Researcher: The target is a DUF3126 domain-containing protein from Hyphomicrobiales: MTHELYRVIRLLERERIHYRLDRHRDDSIMVTATLVGERIEIDVFEDGHIEYSRFRGSEDVEDDVALLEALFREEGKE

The starting nanobody, our initial reference, is: EVKLVESGGGLVQPGGSLRLSCAASGFTYSTLFMGWYRQTPGKQRDLVADIFLNGATNYGDSVKGRFTISRDNTKNTVYLQMNSLKPEDTAVYYCARDVLGGRGLRTYWGQGTQVTVSS

Modelled complex:
Amino acid sequence: MTHELYRVIRLLERERIHYRLDRHRDDSIMVTATLVGERIEIDVFEDGHIEYSRFRGSEDVEDDVALLEALFREEGKE
Amino acid sequence: EVKLVESGGGLVQPGGSLRLSCAASGFTYSTLFMGWYRQTPGKQRDLVADIFLNGATNYGDSVKGRFTISRDNTKNTVYLQMNSLKPEDTAVYYCARDVLGGRGLRTYWGQGTQVTVSS
Repeated sequence: MTHELYRVIRLLERERIHYRLDRHRDDSIMVTATLVGERIEIDVFEDGHIEYSRFRGSEDVEDDVALLEALFREEGKE
Repeated sequence: EVKLVESGGGLVQPGGSLRLSCAASGFTYSTLFMGWYRQTPGKQRDLVADIFLNGATNYGDSVKGRFTISRDNTKNTVYLQMNSLKPEDTAVYYCARDVLGGRGLRTYWGQGTQVTVSS
């Protein structure tokens, strides 16, 4: 049986998302995923349940959309 | 081409229930979040609920305990079950997909479906 922590980090690695692991509580590990314009804190608990919070760099999502369009264009897709 | 099609909106009395559906097609990039947002005239779209790729969910404070987001990956569909509806839930509801591209997310939106809660 694969613990949910490993499923989460394999997903992030498959998608080439930078992340770090921190332990601040004895019943969970925090996985922090960093994206352009957004940080996601994923708490993976010992029993396997997950809680997450999304932190965007700006209240105005429209600015982030323009940046993302440029990034997609650089990849040669959309 | 990417497409999101919402359905299930309508007029309902306070205390009633509705179930929204959003069928997706044409997506080639990984979807990190699927979600529902709502908007009243003159205001920004507010998060109602989203679901992370692994199945974990998050809810806006005003709907927690009353609304449930779920998905069916085999049908590429996300659902919003809305119970105990109140007049303040009246809005246009949009489904959203946050698609990973490069190192960031791009949000795709459906056309919106009107939900009206009125006696």

Where do they meet?

Modeller: Numbering each chain sequentially, without an antibody scheme, binder F33 and F52 cover target strand residues I40, I42 and Y52. Binder D50 and D98 form salt bridges with target R54, and CDR3 reaches target L35, V36 and F72. All structures and binding effects here are computed predictions, not laboratory measurements.

Researcher: What do V99I and Y108F do?

Modeller: Binder V99 grazes target F72, and Y108 has no steady contact. The pair is predicted to weaken binding. No reliable pose emerges, and those sparse contacts don't explain why.

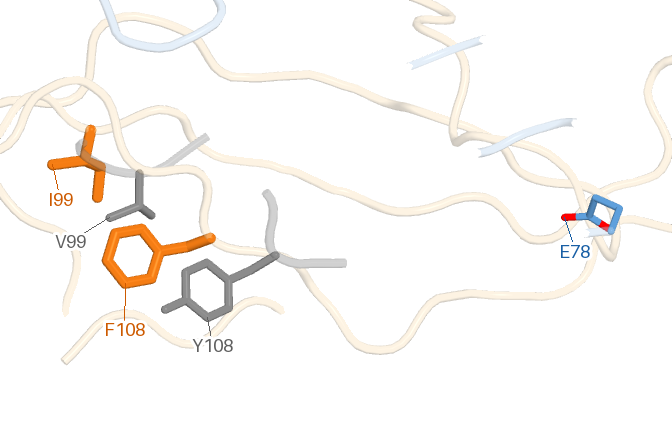
V99I and Y108F near target E78, with old side chains gray, new ones orange and target residues blue. The close-ups each come from a single predicted structure, whose polar contacts are dashed; a bond that most other predictions lack is treated as absent in the text.

Researcher: And N54K, N58R and R106Y?

Modeller: Binder N54 hydrogen-bonds to target E4, N58 rests on target Y52, and R106 meets target F72 and E78. Binding is predicted to weaken greatly, leaving the pose uncertain. Longer CDR2 side chains or losing the E78 salt bridge could be responsible.

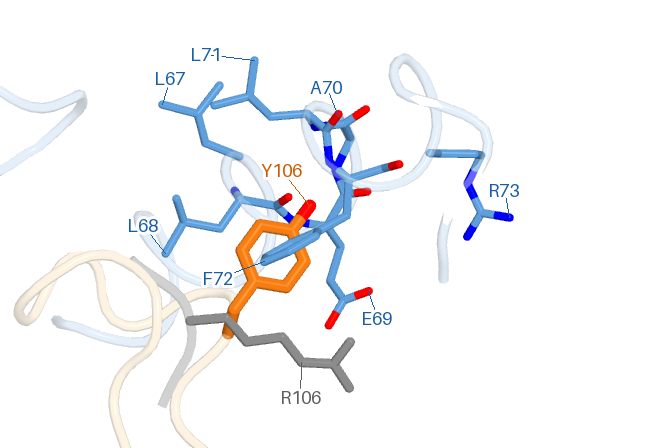
R106Y overlaid on the reference pose, near target L68, E69 and F72.

Researcher: What about F52M with G102L?

Modeller: Binder F52 lies against target I42 and Y52, while G102's backbone hydrogen-bonds to target E75. This mutant is predicted to impair binding and has no dependable pose. Methionine may fit less well than a flat ring, or leucine may restrict the loop.

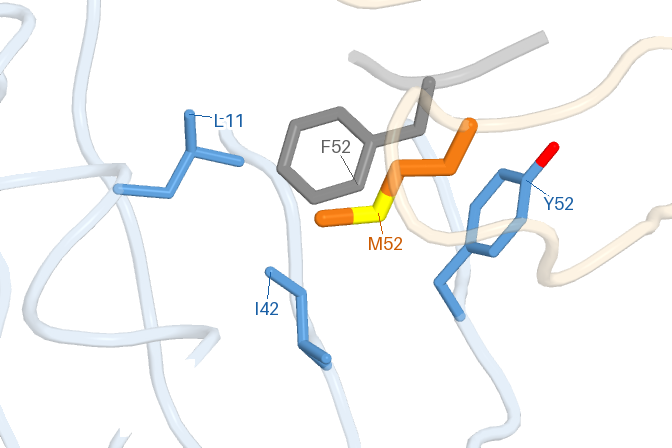
F52M beside target L11, I42 and Y52.

Researcher: How do L32V and F33Q fare?

Modeller: Binder L32 touches target I17, and F33 covers target I40, Y52 and R54. They are predicted to weaken binding sharply. Placement is uncertain, but both mutations plausibly remove hydrophobic packing.

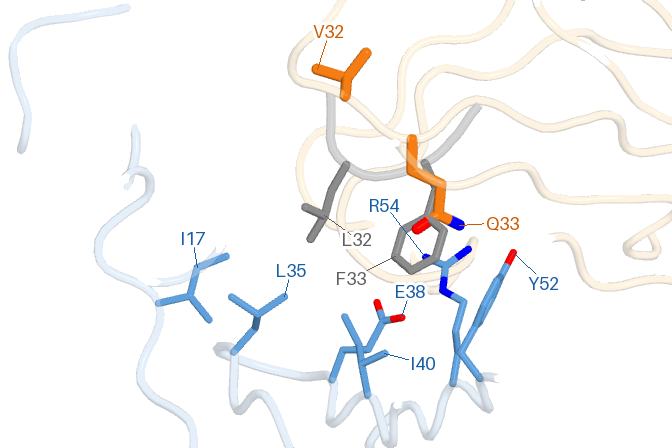
L32V and F33Q overlaid on the reference pose, near target I17, I40, Y52 and R54.

Researcher: And N54A with R103G?

Modeller: Binder N54 hydrogen-bonds to target E4, and R103 pairs backbone to backbone with target V36. The mutant is predicted to improve binding and becomes the reference. G103 keeps that bond, which needs no side chain. In a shifted pose, A54's backbone bonds to target R7, binder N58 gains hydrogen bonds with target Y52, and R106 leaves target F72. Better CDR2 seating may explain the gain, though neither mutation is isolated.

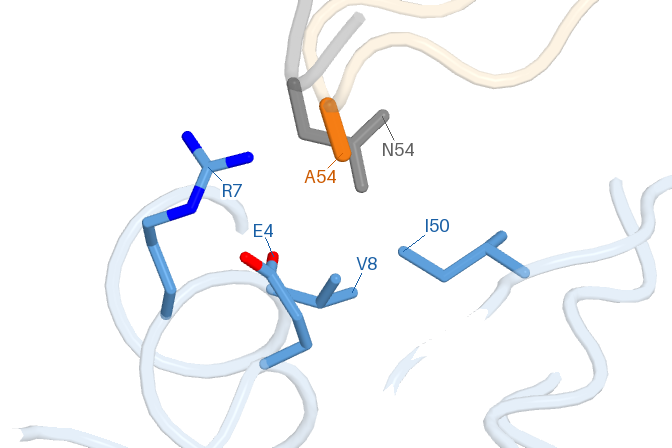
N54A among target E4, R7, V8 and I50.

Researcher: From there, A54G and D98N?

Modeller: Binder A54 bonds to target R7, and D98 pairs with target R54. These mutations are predicted to impair binding severely, with no trustworthy pose. Neutral asparagine cannot keep the salt bridge, and glycine may loosen CDR2.

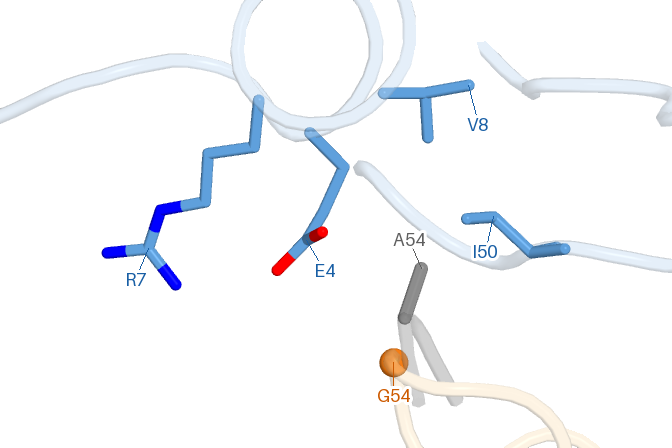
A54G near target E4, R7, V8 and I50.

Researcher: What happens with I51F, A56L and G103I?

Modeller: Binder I51 brushes target Y52, A56 sits against target I50 and Y52, and G103 bonds to target V36. Binding is predicted to weaken greatly. No clear pose results; the added bulk may crowd the interface or distort the loops.

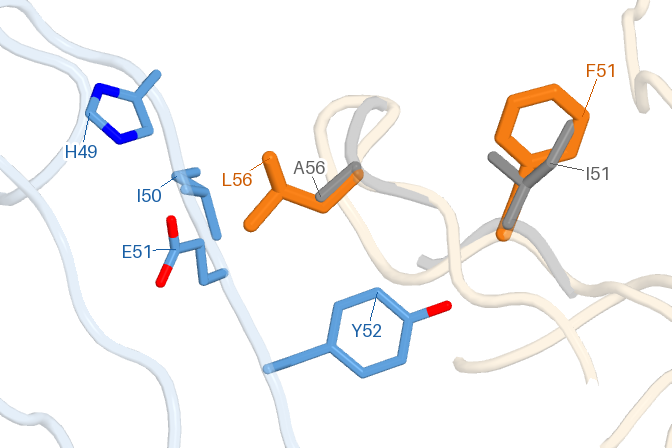
A56L and I51F overlaid on the reference pose, near target I50 and Y52.

Researcher: And L100R with L105R?

Modeller: Both binder leucines touch target L35, and L100 also meets target E15 and I17. The arginines are predicted to impair binding heavily. The pose is unresolved, but charged groups probably suit this largely hydrophobic patch poorly.

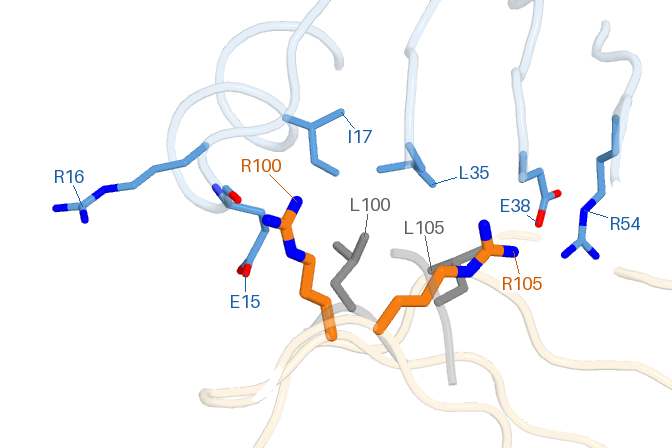
L100R and L105R overlaid on the reference pose, near target E15, I17 and L35.

Researcher: What of F52V and D98P?

Modeller: Binder F52 contacts target I42 and Y52, and D98 bridges to target R54. The pair is predicted to weaken binding drastically, without a settled pose. Valine may fall short, while proline removes the charge and may bend CDR3.

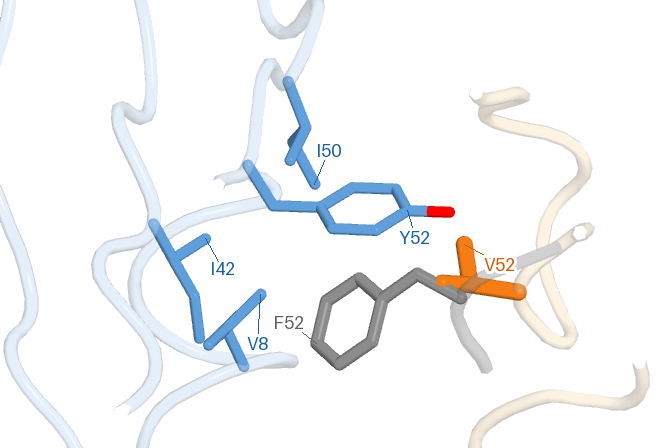
F52V overlaid on the reference pose, near target I42, I50 and Y52.

Researcher: And F52M, A56M and T57V?

Modeller: All three binder residues touch target Y52, T57 only faintly; F52 also meets target I42, and A56 target I50. Together the mutations are predicted to impair binding greatly. Placement is unreliable, perhaps because the ring is lost and binder position 56 is overfilled.

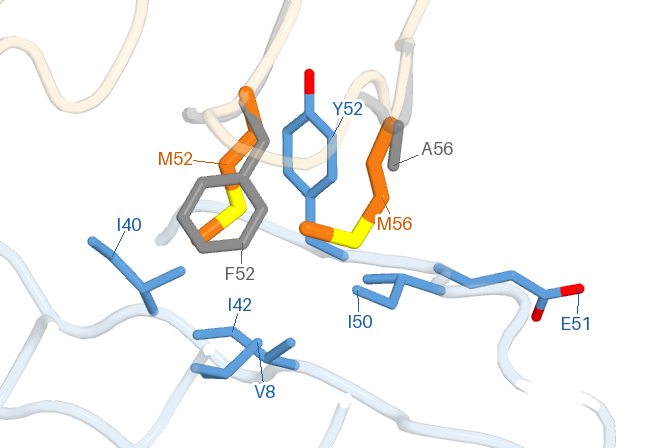
A56M and F52M overlaid on the reference pose, near target I42, I50 and Y52.

Researcher: How about Y29D with G104A?

Modeller: Binder Y29 has no steady contact, and G104 skims target L35 and V36. Predicted binding is essentially unchanged, so the reference stays. The pose shifts, A104 rests on target V36, and binder S30 and D29's backbone bond to target R14. Added contacts need not bring a net gain.

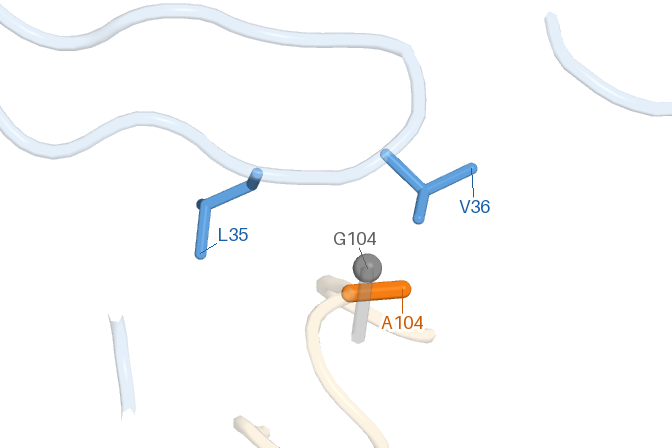
G104A beside target L35 and V36.

Researcher: And G101R with G102D?

Modeller: Binder G101 lacks a steady contact, and G102 now just brushes target V36. The pair is predicted to strengthen binding and joins the reference. The new residues engage the target no more than the glycines, so contacts don't explain this.

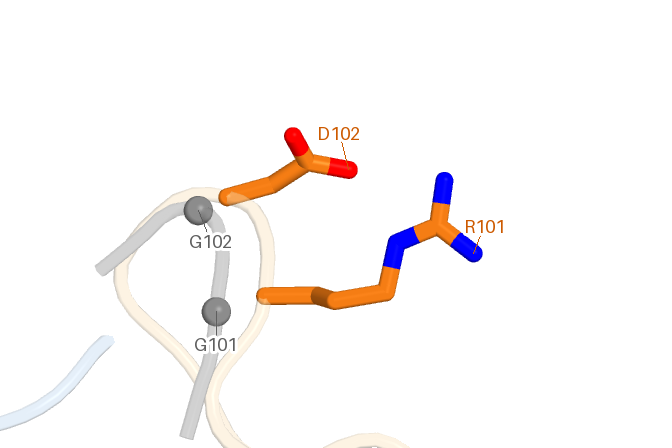
G101R and G102D, with no target residue close enough to draw.

Researcher: What do M34E, G104A and R106L do?

Modeller: Binder M34 and R106 have no steady contact here, and G104 skims target L35 and V36. This mutant is predicted to weaken binding. As the pose shifts, A104 meets target V36 and L106 target F72, but binder L32 loses target I17 and A54 loses target R7. Binder E34 makes no steady contact; this position usually faces the nanobody core, where charge may be disruptive.

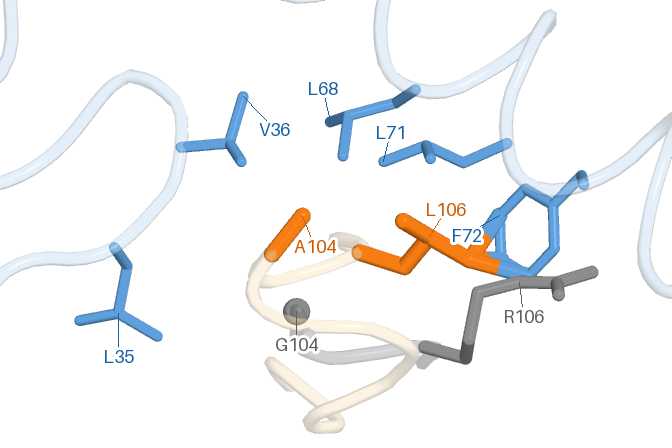
G104A and R106L near target L35, V36 and F72.

Researcher: And A54N with N58D?

Modeller: Binder A54 bonds to target R7, while N58 both packs against and hydrogen-bonds to target Y52. The mutations are predicted to impair binding. The pose moves and N54 regains target E4, but D58 keeps only the packing. The lost hydrogen bonds may outweigh the recovered one.

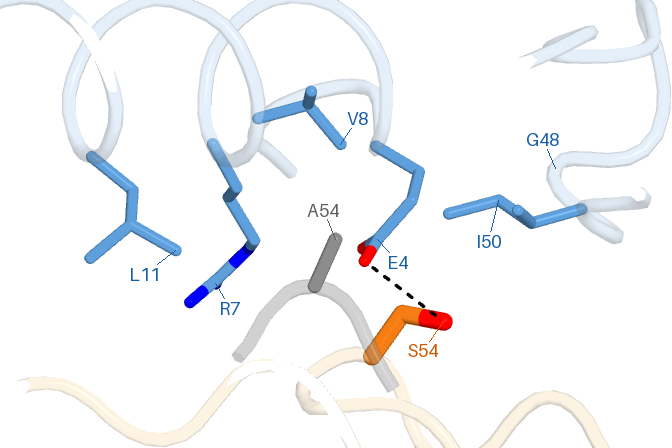
Researcher: Before accepting that comparison, how does the same reference respond to T31V, A54S and D98G?

Modeller: Binder T31 has no steady contact, A54 bonds to target R7, and D98 pairs with target R54. Binding is predicted to weaken severely, with no reliable pose. Losing the salt bridge is a likely cause, though not an isolated one.

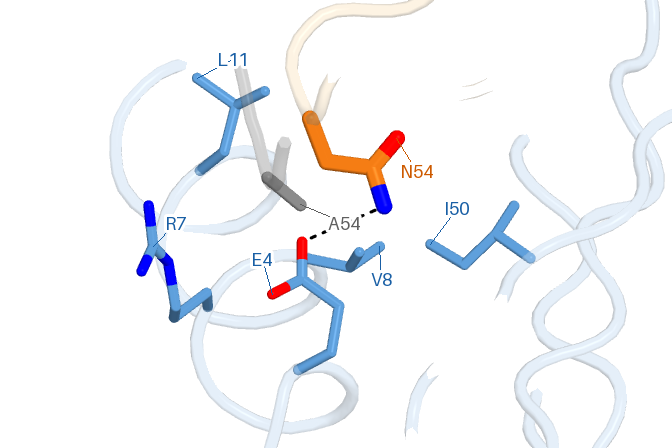
A54N near target E4, R7 and I50, following the view of A54S near the same residues.

Researcher: What about G55D, G104A and R106L?

Modeller: Binder G55 and R106 lack steady contacts, and G104 grazes target L35 and V36. This combination is predicted to improve binding and becomes the reference. A104 packs against target V36 and L106 against target F72, while D55 has no steady partner. In the shifted pose, binder F52 and A54 gain target I50, A54 trades its bond to target R7 for packing on target E4, and L32 leaves target I17. Carrying G55D instead of M34E reverses the outcome, suggesting that M34E hurts, G55D helps, or both.

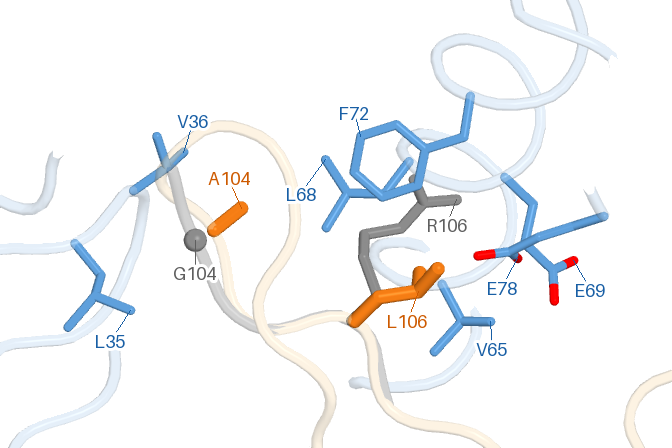
R106L and G104A near target V36 and F72, with the old binder overlaid on the new pose.

Researcher: And F52N with D98E?

Modeller: Binder F52 covers target I42, I50 and Y52, and D98 now bridges target R54 and R56. The pair is predicted to impair binding greatly, leaving no convincing pose. Asparagine probably suits the hydrophobic patch poorly, and glutamate, although still acidic, may be too long.

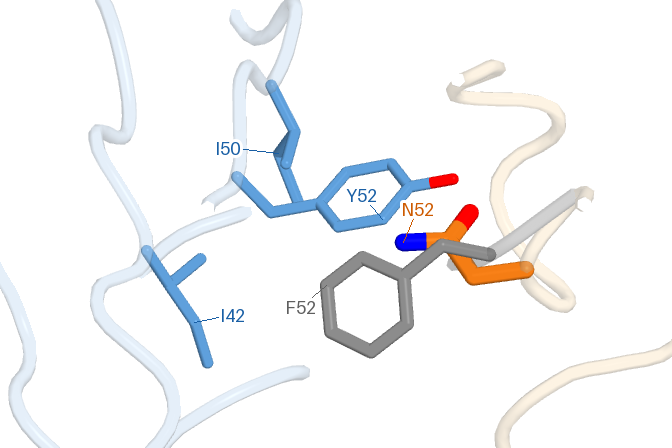
F52N overlaid on the reference pose, near target I42, I50 and Y52.

Researcher: Which design is best overall?

Modeller: The one carrying N54A, G55D, G101R, G102D, R103G, G104A and R106L, which together are predicted to strengthen binding greatly over the start: EVKLVESGGGLVQPGGSLRLSCAASGFTYSTLFMGWYRQTPGKQRDLVADIFLADATNYGDSVKGRFTISRDNTKNTVYLQMNSLKPEDTAVYYCARDVLRDGALLTYWGQGTQVTVSS

In its confidently modelled interface, binder R101 and D102 also touch target F72, although D102 lies near the like-charged target E75.

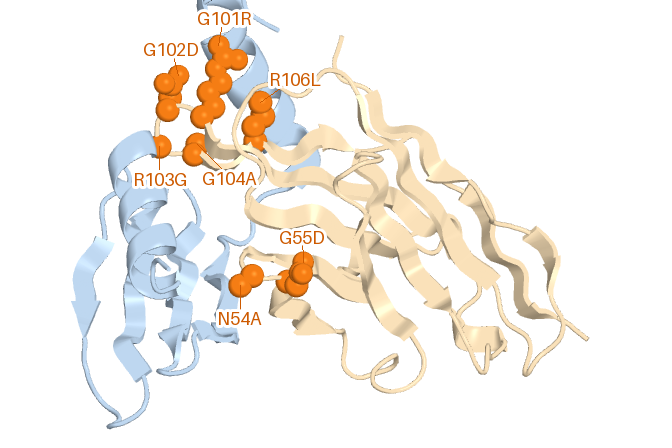
The final complex, with target pale blue, binder pale orange and side chains differing from the start as orange spheres.

Researcher: What does this target want from a binder?

Modeller: The predictions favor aromatic binder F33 and F52 over the strands around target Y52, with binder N58 supplying hydrogen bonds, and aspartates at binder 50 and 98 facing target R54. They favor small alanines at binder 54 and 56 against target I50, and hydrophobic L100, A104, L105 and L106 along target I17, L35, V36 and F72, with G103 keeping the backbone bond.

They disfavor replacing binder F33, F52 or D98, enlarging A56, or putting charge at binder 34, 100 or 105. Because every mutant combines mutations, these single-position preferences remain inferences.